# Substitutions in a minibinder against a Methylomonas DUF4154 protein

The binder covered a surface of the Methylomonas DUF4154 domain-containing protein where several helices lie beside an exposed strand edge and a short loop. This surface combined hydrophobic side chains with acidic, basic and neutral polar ones. All structures and binding outcomes described here were computed, and none was measured in an assay.

Target sequence: MEKLIRYLAVSVCLVTAPIVNAAPQAMEQYTVLAALTLNFARFTQWPEQAFAESGDSLNVCLVGDNVVQQSFESINGKNVGDRAIKIIYADRLRNLTQCHVLFISELAKNLLLQVFIDIKSHPVLTMGEDQDFMDSGGMVSMINKEGKIQLYVNLAAAKAARLNISSNLLRLANIVGEN

Starting minibinder, 71 residues: MKDKNGNLLFTFTVKNPDGSHSILPVVFDGDKPVPSDPSKPDTSFEEKDIVMVKDPDGDPITLEEAKALAQ

In silico complex, binder last:
């Protein structure tokens, strides 16, 4: 019984592959990006006063749709040292200086540049998923090229925000903005 | 973390031929680690090129530990 059900389920999935909703694959990809975001949180040091108002939480703010939000719930409450990840939905682009990490999936360039102005001089680790994010002044981009993710880090931008990213993470990344 | 079929989803960091690194989602077919989406042409890798393995919670583990978890 179970073997026949499994065989039929596989056959149905193969027949309906062109019709299969892309949302399950996007959820898997953003779940991987969420796990990598947790890694960056665990391997980055903030100035201690960045936690003065948040206390026991490390705030991960999200700008993204329902797929991004649902996928990042996978890391909500996970530990970073003695603190726990707190997911904050930030699509309204408000109160962003509370963020320790700000993940931006997609945002028009003029709004992205305004976000970077609004958080300037605050130790907010900015994370995105494309090259334009890096070119606009973002600190980290996790670029998915055909199922493989490559990490890009603007080390100078992170240092300017008083963020210290561990060398163990950096040696797996492409360092950009090195002048 | 699980794939669309409910399999435990691991992440492997692999060294590319040009010396750079890539991160890809991996599931196990028995003892064999395979890309989660094998339809992508550049997701193949060799065991000798594996630099880092992480479990579904994102914690570093050995390849042998990953094989054991996947059973």
């Amino acid at each position: 019984m179970e073997k026949l059900i499994r065989y039929l389920a596989v056959s149905v999935c193969l027949v309906t592959a062109p019709i299969v909703n892309a949302a399950p694959q996007a959820m898997e990809q953003y779940t991987v990006l969420a796990a990598l975001t947790l890694n960056f949180a665990r391997f980055t040091q903030w100035p201690e006063q960045a936690f003065a108002e948040s206390g026991d939480s490390l705030n991960v703010c999200l700008v993204g749709d329902n797929v991004v939000q649902q996928s990042f719930e996978s890391i909500n409450g996970k530990n970073v040292g003695d603190r726990a990840i707190k997911i904050i939905y930030a699509d309204r682009l408000r109160n962003l200086t509370q963020c320790h990490v700000l993940f931006i999936s997609e945002l028009a360039k003029n709004l992205l540049l305004q976000v970077f102005i609004d958080i300037k001089s605050h130790p907010v680790l900015t994370m995105g998923e494309d090259q334009d994010f890096m070119d606009s002044g973002g600190m980290v981009s996790m670029i998915n090229k055909e199922g493989k993710i490559q990490l890009y880090v603007n080390l100078a931008a992170a240092k300017a925000a008083r963020l210290n990213i561990s060398s163990n993470l950096l040696r797996l990344a492409n360092i950009v903005g090195e002048n | 973390m699980k794939d669309k079929n409910g399999n435990l989803l691991f992440t492997f960091t692999v060294k590319n031929p040009d010396g750079s690194h890539s991160i890809l989602p991996v599931v196990f077919d028995g003892d064999k680690p395979v890309p989660s989406d094998p339809s992508k042409p550049d997701t193949s890798f060799e065991e000798k090129d594996i630099v880092m393995v992480k479990d579904p919670d994102g914690d570093p583990i050995t390849l042998e530990e990953a094989k054991a978890l996947a059973q």

Each candidate was made from the best design available at that point, called the parent sequence, and was compared with it.

## The strand edge and surrounding loops

The substitution N16->A, in the binder's first strand, was predicted to diminish binding. N16 had only grazed target K148 and Q150, yet the alanine candidate could not be placed reliably on the target. Such light contacts did not readily explain the loss.

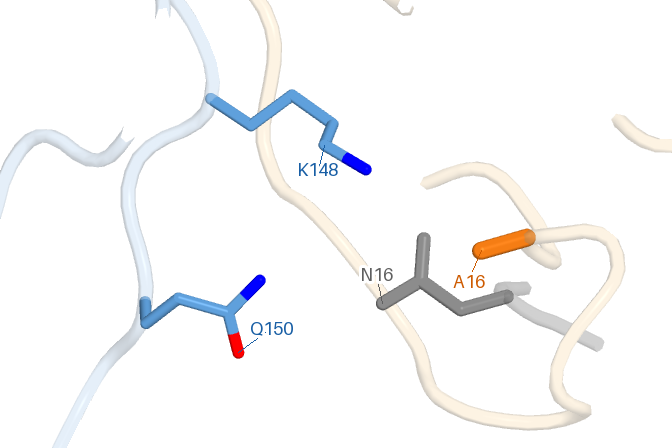
Binder N16->A near target K148 and Q150, with the old side chain in gray, the new one in orange and target residues in blue. The close-ups each come from a single predicted structure, whose polar contacts are dashed; a bond that most other predictions lack is treated as absent in the text.

A candidate combining S22->V and P25->A in the second strand with D37->E in a loop was a poorer predicted binder. Binder S22 had rested against target K148, P25 had brushed target E28, V32 and G147, and D37 had hydrogen-bonded to target Q25. No dependable complex emerged, and the effects of the three changes could not be separated.

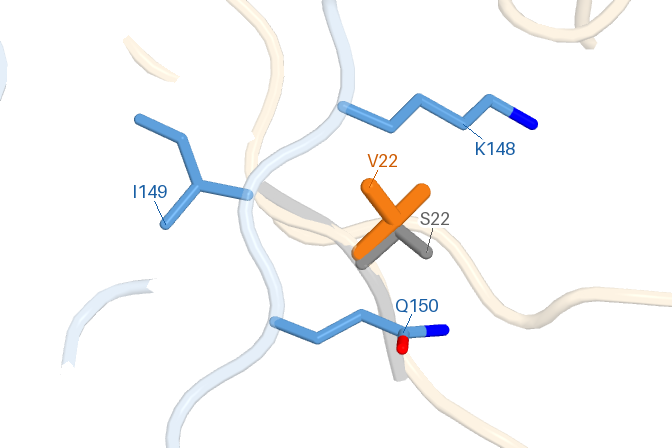
Binder S22->V, overlaid on the parent's pose, with target K148, I149 and Q150.

The loop substitutions L9->S, S36->Y and P41->A were together disfavored by the calculation. Binder L9 had lain against target E28, S36 had hydrogen-bonded to the same glutamate, and P41 had lightly touched target E146. Shrinking one partner of E28 while enlarging another may have spoiled the fit, although the new arrangement was uncertain.

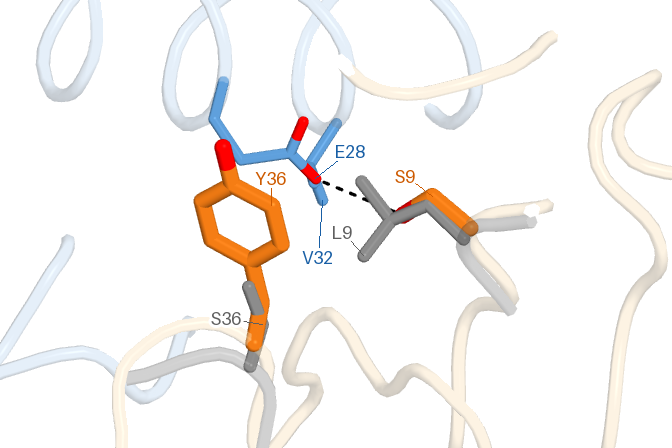
Binder S36->Y and L9->S with target E28 and V32.

Predicted affinity was essentially unchanged by S22->Q, S36->N and the fourth-strand substitution K54->L. Binder Q22 still leaned on target K148, whereas N36 lost the hydrogen bond to target E28, and L54 traded a hydrogen bond with target N39 for packing. Backbone hydrogen bonds appeared from binder K4 to target E28 and from binder G58 to target N39. Binder M52 also settled against target L172, while binder T43 lost its packing with target G147. Gains and losses apparently balanced, and the starting design remained the parent sequence.

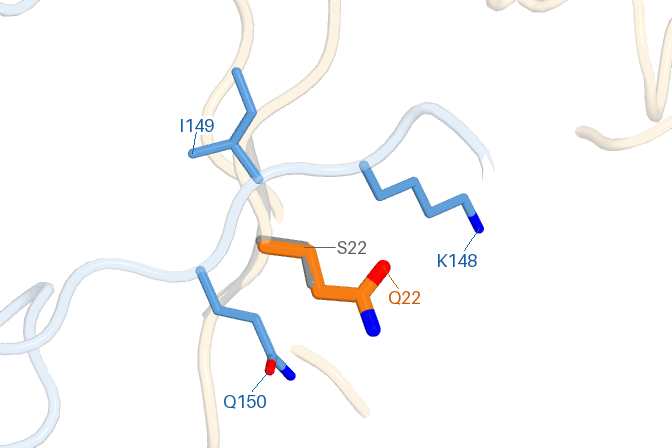
Binder S22->Q with target K148, I149 and Q150.

## Contacts with the target helices

With the loop substitution D57->E alone, the design was predicted to bind worse. Binder D57 had formed a salt bridge with target K78, and the candidate had no well-defined binding position. Glutamate keeps the charge but adds a methylene group, which suggested that extra length was poorly accommodated in this loop.

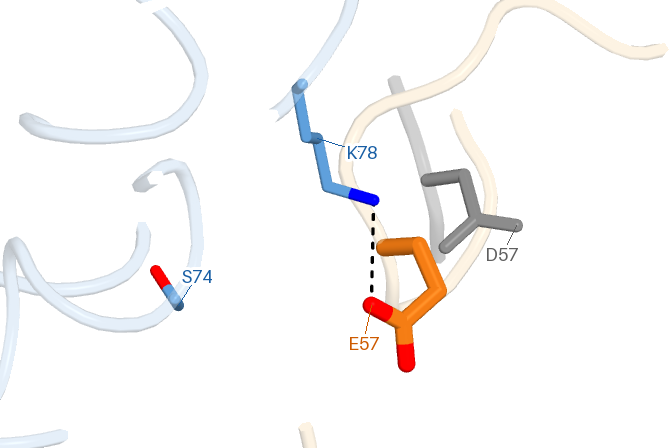
Binder D57->E with target S74 and K78.

Pairing S36->R with the fourth-strand substitution V51->W lowered predicted affinity. Both introduced much larger side chains, one replacing the serine hydrogen-bonded to target E28 and the other a valine that skimmed target L172. Arginine could in principle pair with that glutamate, but no reliable model supported this, and either change might have caused crowding.

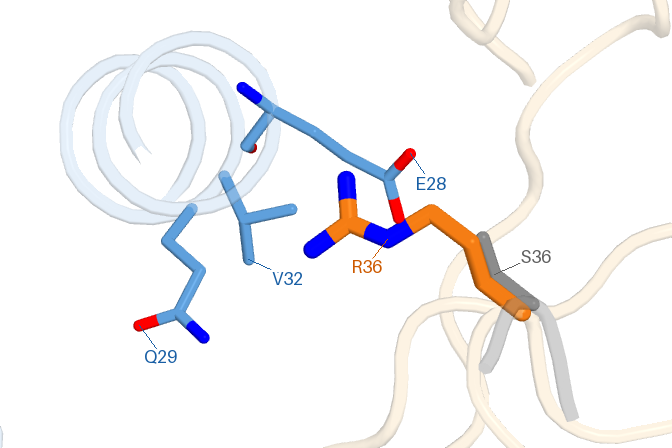
Binder S36->R, overlaid on the parent's pose, with target E28, Q29 and V32.

## The paired strands

I23->L, in the second strand, gave a poorer predicted binder. Binder I23 had joined the target's strand edge through a backbone-to-backbone hydrogen bond with I149, while its side chain nestled against target L36 and L151. The leucine candidate lacked a trustworthy placement. Leucine is similarly hydrophobic but branches farther from the backbone, so shape or strand preference probably mattered.

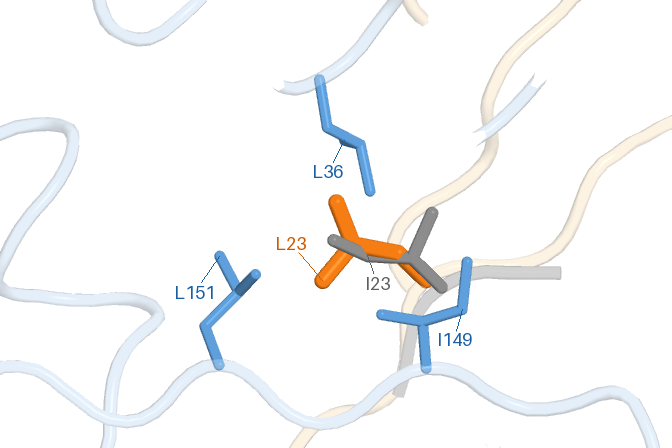
Binder I23->L with target L36, I149 and L151.

The loop substitution D3->E, together with I23->V and P25->A, was predicted to boost binding. Binder V23 kept the backbone bond to target I149 and the packing against L36, though not against L151. Binder A25 sat against target E28, which proline had only brushed, and E3 made no persistent contact where aspartate had grazed that same residue. Binder M1 gained packing with target M27 and E28 and a backbone hydrogen bond to target T31.

Valine retains the beta branching that suits strands, and alanine restores a backbone NH that proline lacks. Either could have helped, but no substitution was isolated. All three were carried into the new parent sequence.

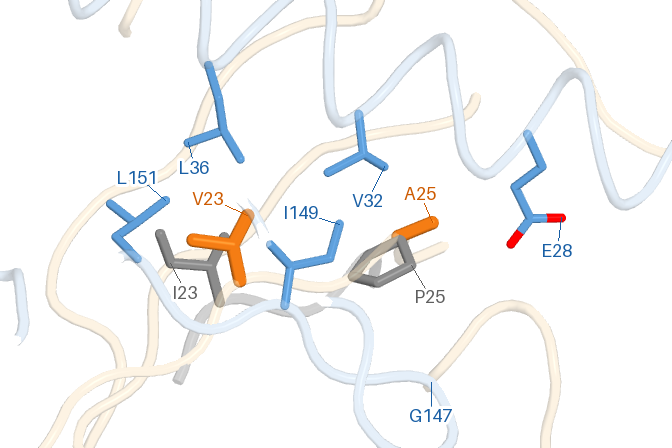
Binder I23->V and P25->A with target E28, V32, L36, G147, I149 and L151.

The reversions V23->I and A25->P, combined with D57->E, were disfavored by the calculation. They altered the residues lying against target L36 and E28, as well as the aspartate bridged to target K78, and left the binding geometry unresolved. Because D57->E had already been unfavorable alone, the loss could not be assigned to the reversions.

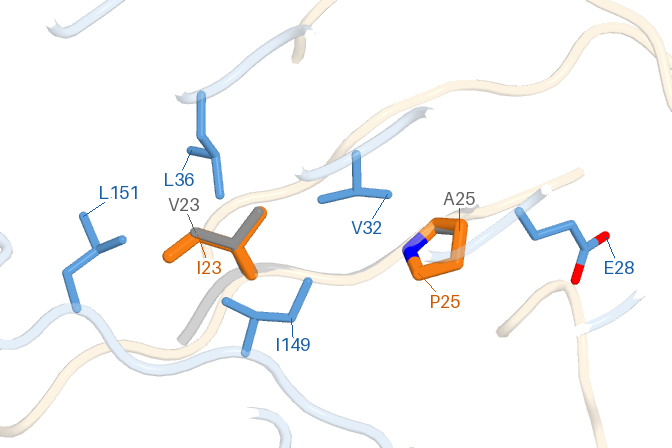
Binder V23->I and A25->P with target E28, V32, L36, I149 and L151.

## Acidic residues in the binder loops

Predicted affinity was lower after D42->E. Binder D42 had made a backbone hydrogen bond to target K148 while lying near the like charge of target E146. A longer acidic side chain may have increased the repulsion, although the complex was too uncertain to show it.

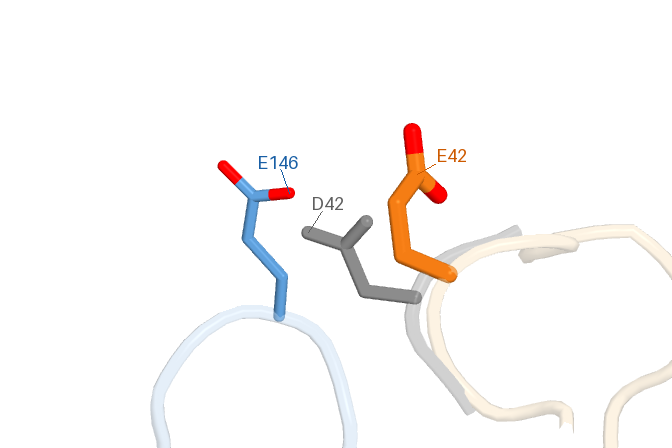
Binder D42->E, overlaid on the parent's pose, with target E146.

The D59->P candidate was predicted to bind far worse. In the parent sequence, binder D59 had formed salt bridges with target R42 and K78, and with proline no convincing docked arrangement was found. Proline removes the charge that complemented this basic patch and also restricts the backbone, so both effects may have contributed.

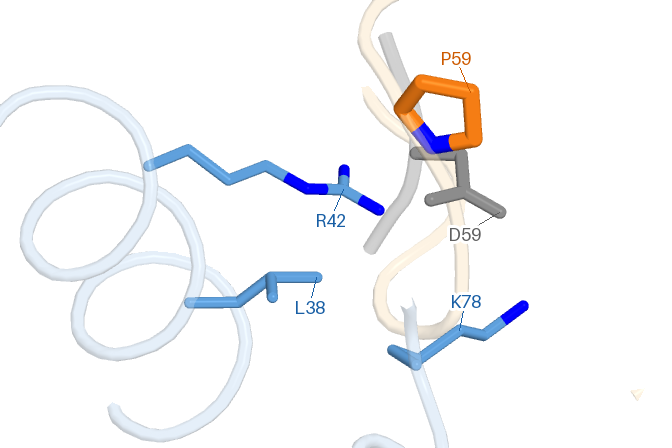
Binder D59->P, overlaid on the parent's pose, with target L38, R42 and K78.

## The binder's second and fourth strands

M52->I, in the fourth strand, was strongly disfavored by the calculation. Binder M52 had made only glancing contact with target N39 and L172, and the candidate could not be positioned with confidence. The contacts did not account for so large an effect, though a branched side chain may have fitted poorly where flexible methionine had been.

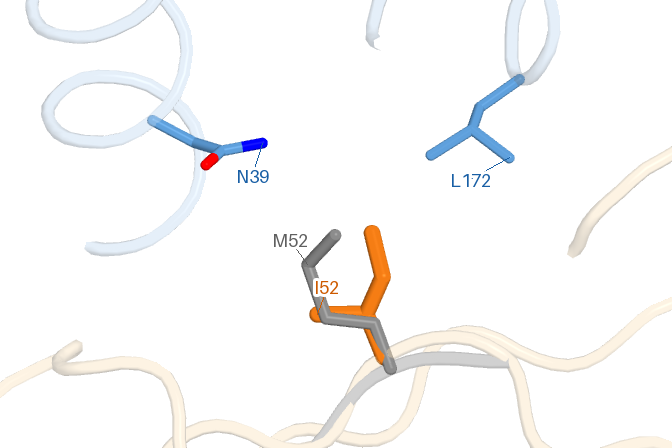
Binder M52->I, overlaid on the parent's pose, with target N39 and L172.

A25->L with M52->L produced a much poorer predicted binder. The small binder A25 had fitted against target E28, where leucine may have been too bulky. Alternatively, losing methionine near target N39 and L172 may again have been costly. No reliable structure distinguished these explanations.

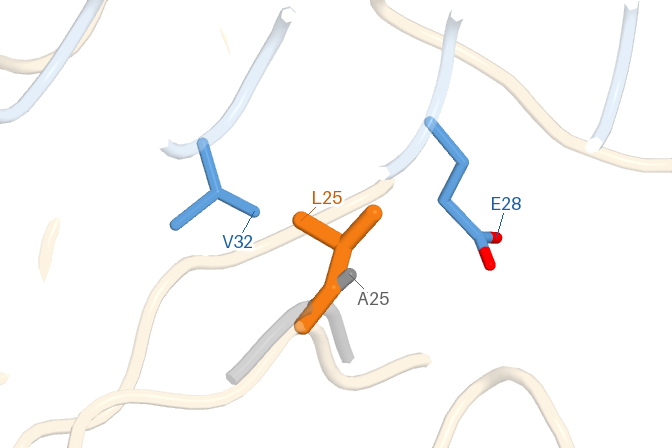
Binder A25->L with target E28 and V32.

Predicted affinity fell sharply with L24->N in the second strand. Binder L24 had only skirted target V32, G147 and K148, and the candidate's placement was uncertain. These contacts offered little explanation, but polar asparagine is a poor strand former and may have unsettled the segment that paired with the target.

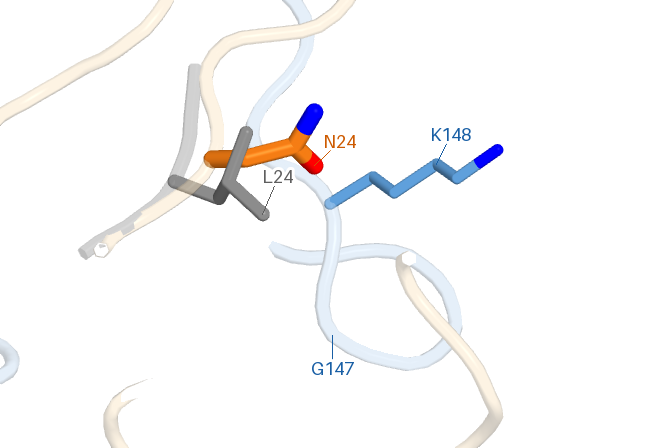
Binder L24->N with target G147 and K148.

A candidate carrying the loop substitution S44->A and the fourth-strand substitution K54->F was predicted to bind far better. Binder F54 lay against target N39 without the hydrogen bond that lysine had made, and A44 lost the serine's backbone hydrogen bond to target K148. Elsewhere, binder T13 gained packing with target L172, N16 a hydrogen bond to target K148, and G58 a backbone hydrogen bond to target N39. Binder D42 no longer sat close to target E146.

A flat aromatic ring can cover an amide side chain, and removing a lysine may also have suited the basic patch near target N39. Neither substitution was tested alone, however, and leucine at position 54 had brought no net gain in another combination. Both entered the parent sequence.

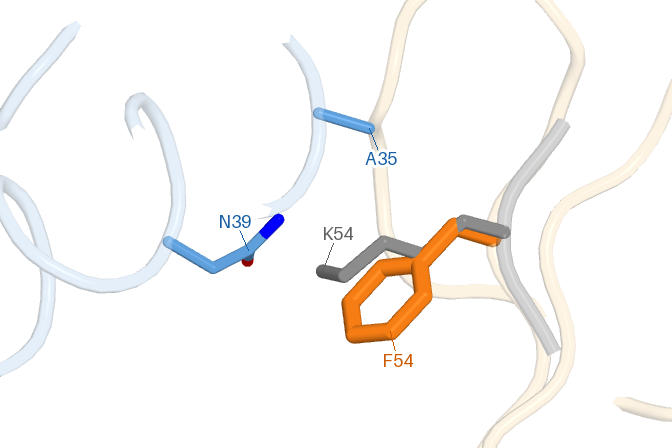
Binder K54->F with target A35 and N39.

## Loops facing target K78 and E28

D57->G was favored by the calculation. In this parent sequence, binder D57 no longer formed its earlier salt bridge and only brushed target L38, S74, I75 and K78, as did the glycine. Binder L9 gained packing with target T31, while binder M1 lost its packing with target M27 and binder K4 lost a salt bridge with target E28. The local contacts did not explain the gain, but a loop that preferred less bulk or more backbone freedom would fit both the glycine and glutamate results. This candidate became the parent sequence.

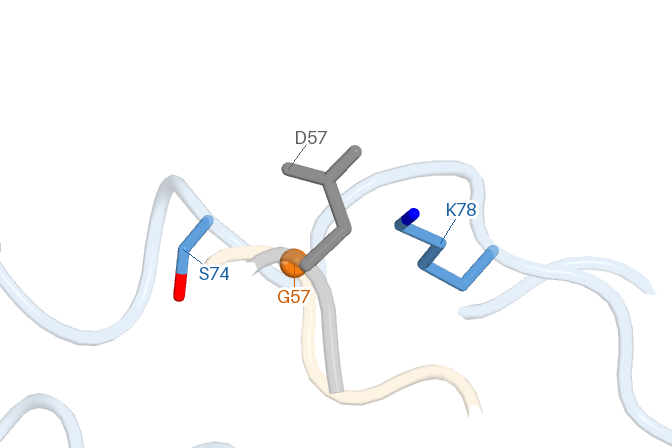
Binder D57->G with target S74 and K78.

L9->K was predicted to diminish binding greatly. Binder L9 had rested against target E28 and T31. Lysine stayed against E28 and added a salt bridge to it, but gave up the packing with T31. Packing was also lost between binder V23 and target I149 and between binder L24 and target K148. The new charge pair apparently could not compensate for a looser fit extending to the paired strands, and the substitution was not kept.

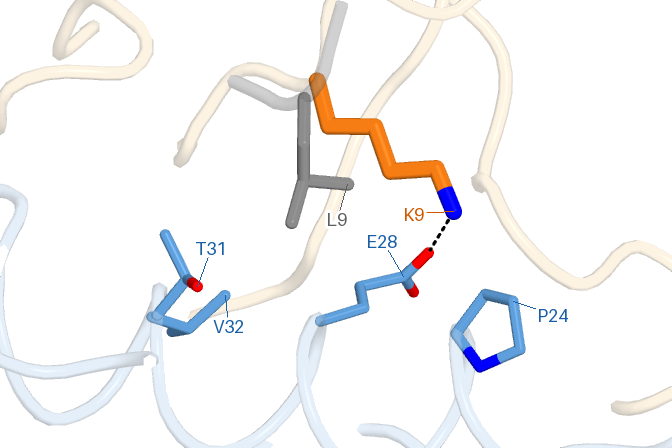
Binder L9->K with target P24, E28, T31 and V32.

## The interface as a whole

The best design carried D3->E, I23->V, P25->A, S44->A, K54->F and D57->G. It was predicted to bind far better than the starting design, and its interface was modelled with confidence.

Final sequence: MKEKNGNLLFTFTVKNPDGSHSVLAVVFDGDKPVPSDPSKPDTAFEEKDIVMVFDPGGDPITLEEAKALAQ

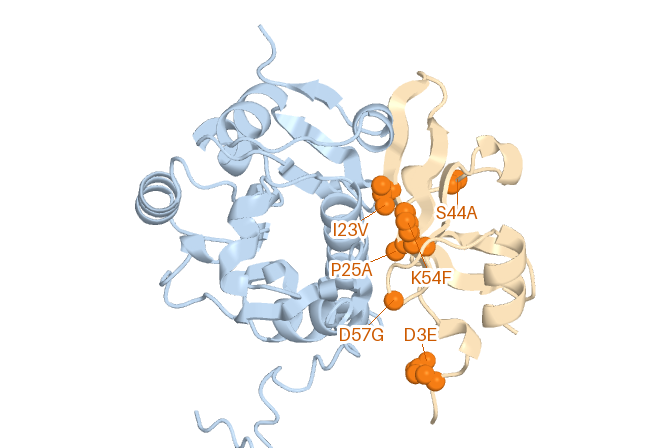
The final complex, with the target in pale blue, the binder in pale orange and side chains that differ from the start as orange spheres.

The predictions favored a binder strand paired with the backbone of target I149, with a beta-branched hydrophobic residue at binder position 23 facing target L36 and L151. Around it, binder N16, S22 and L24 engaged target K148, binder T13 and H21 covered target L172, and binder K40 and T43 met target E146 and G147, respectively. Along the helices, the calculation preferred leucine at binder position 9 against target E28 and T31, and aspartate at position 59 bridging target R42 and K78. Glycine at binder position 57 was favored on its own, whereas valine at 23, alanine at 25 and phenylalanine at 54, the last facing target N39, were supported only in combinations.

The predictions argued against lengthening the binder's acidic side chains at positions 42 and 57, placing leucine at 23 or proline at 59, and trading nonpolar packing at 9 for a salt bridge. They also favored keeping binder N16, L24 and M52, where the replacements tried were costly even though the original contacts had been light.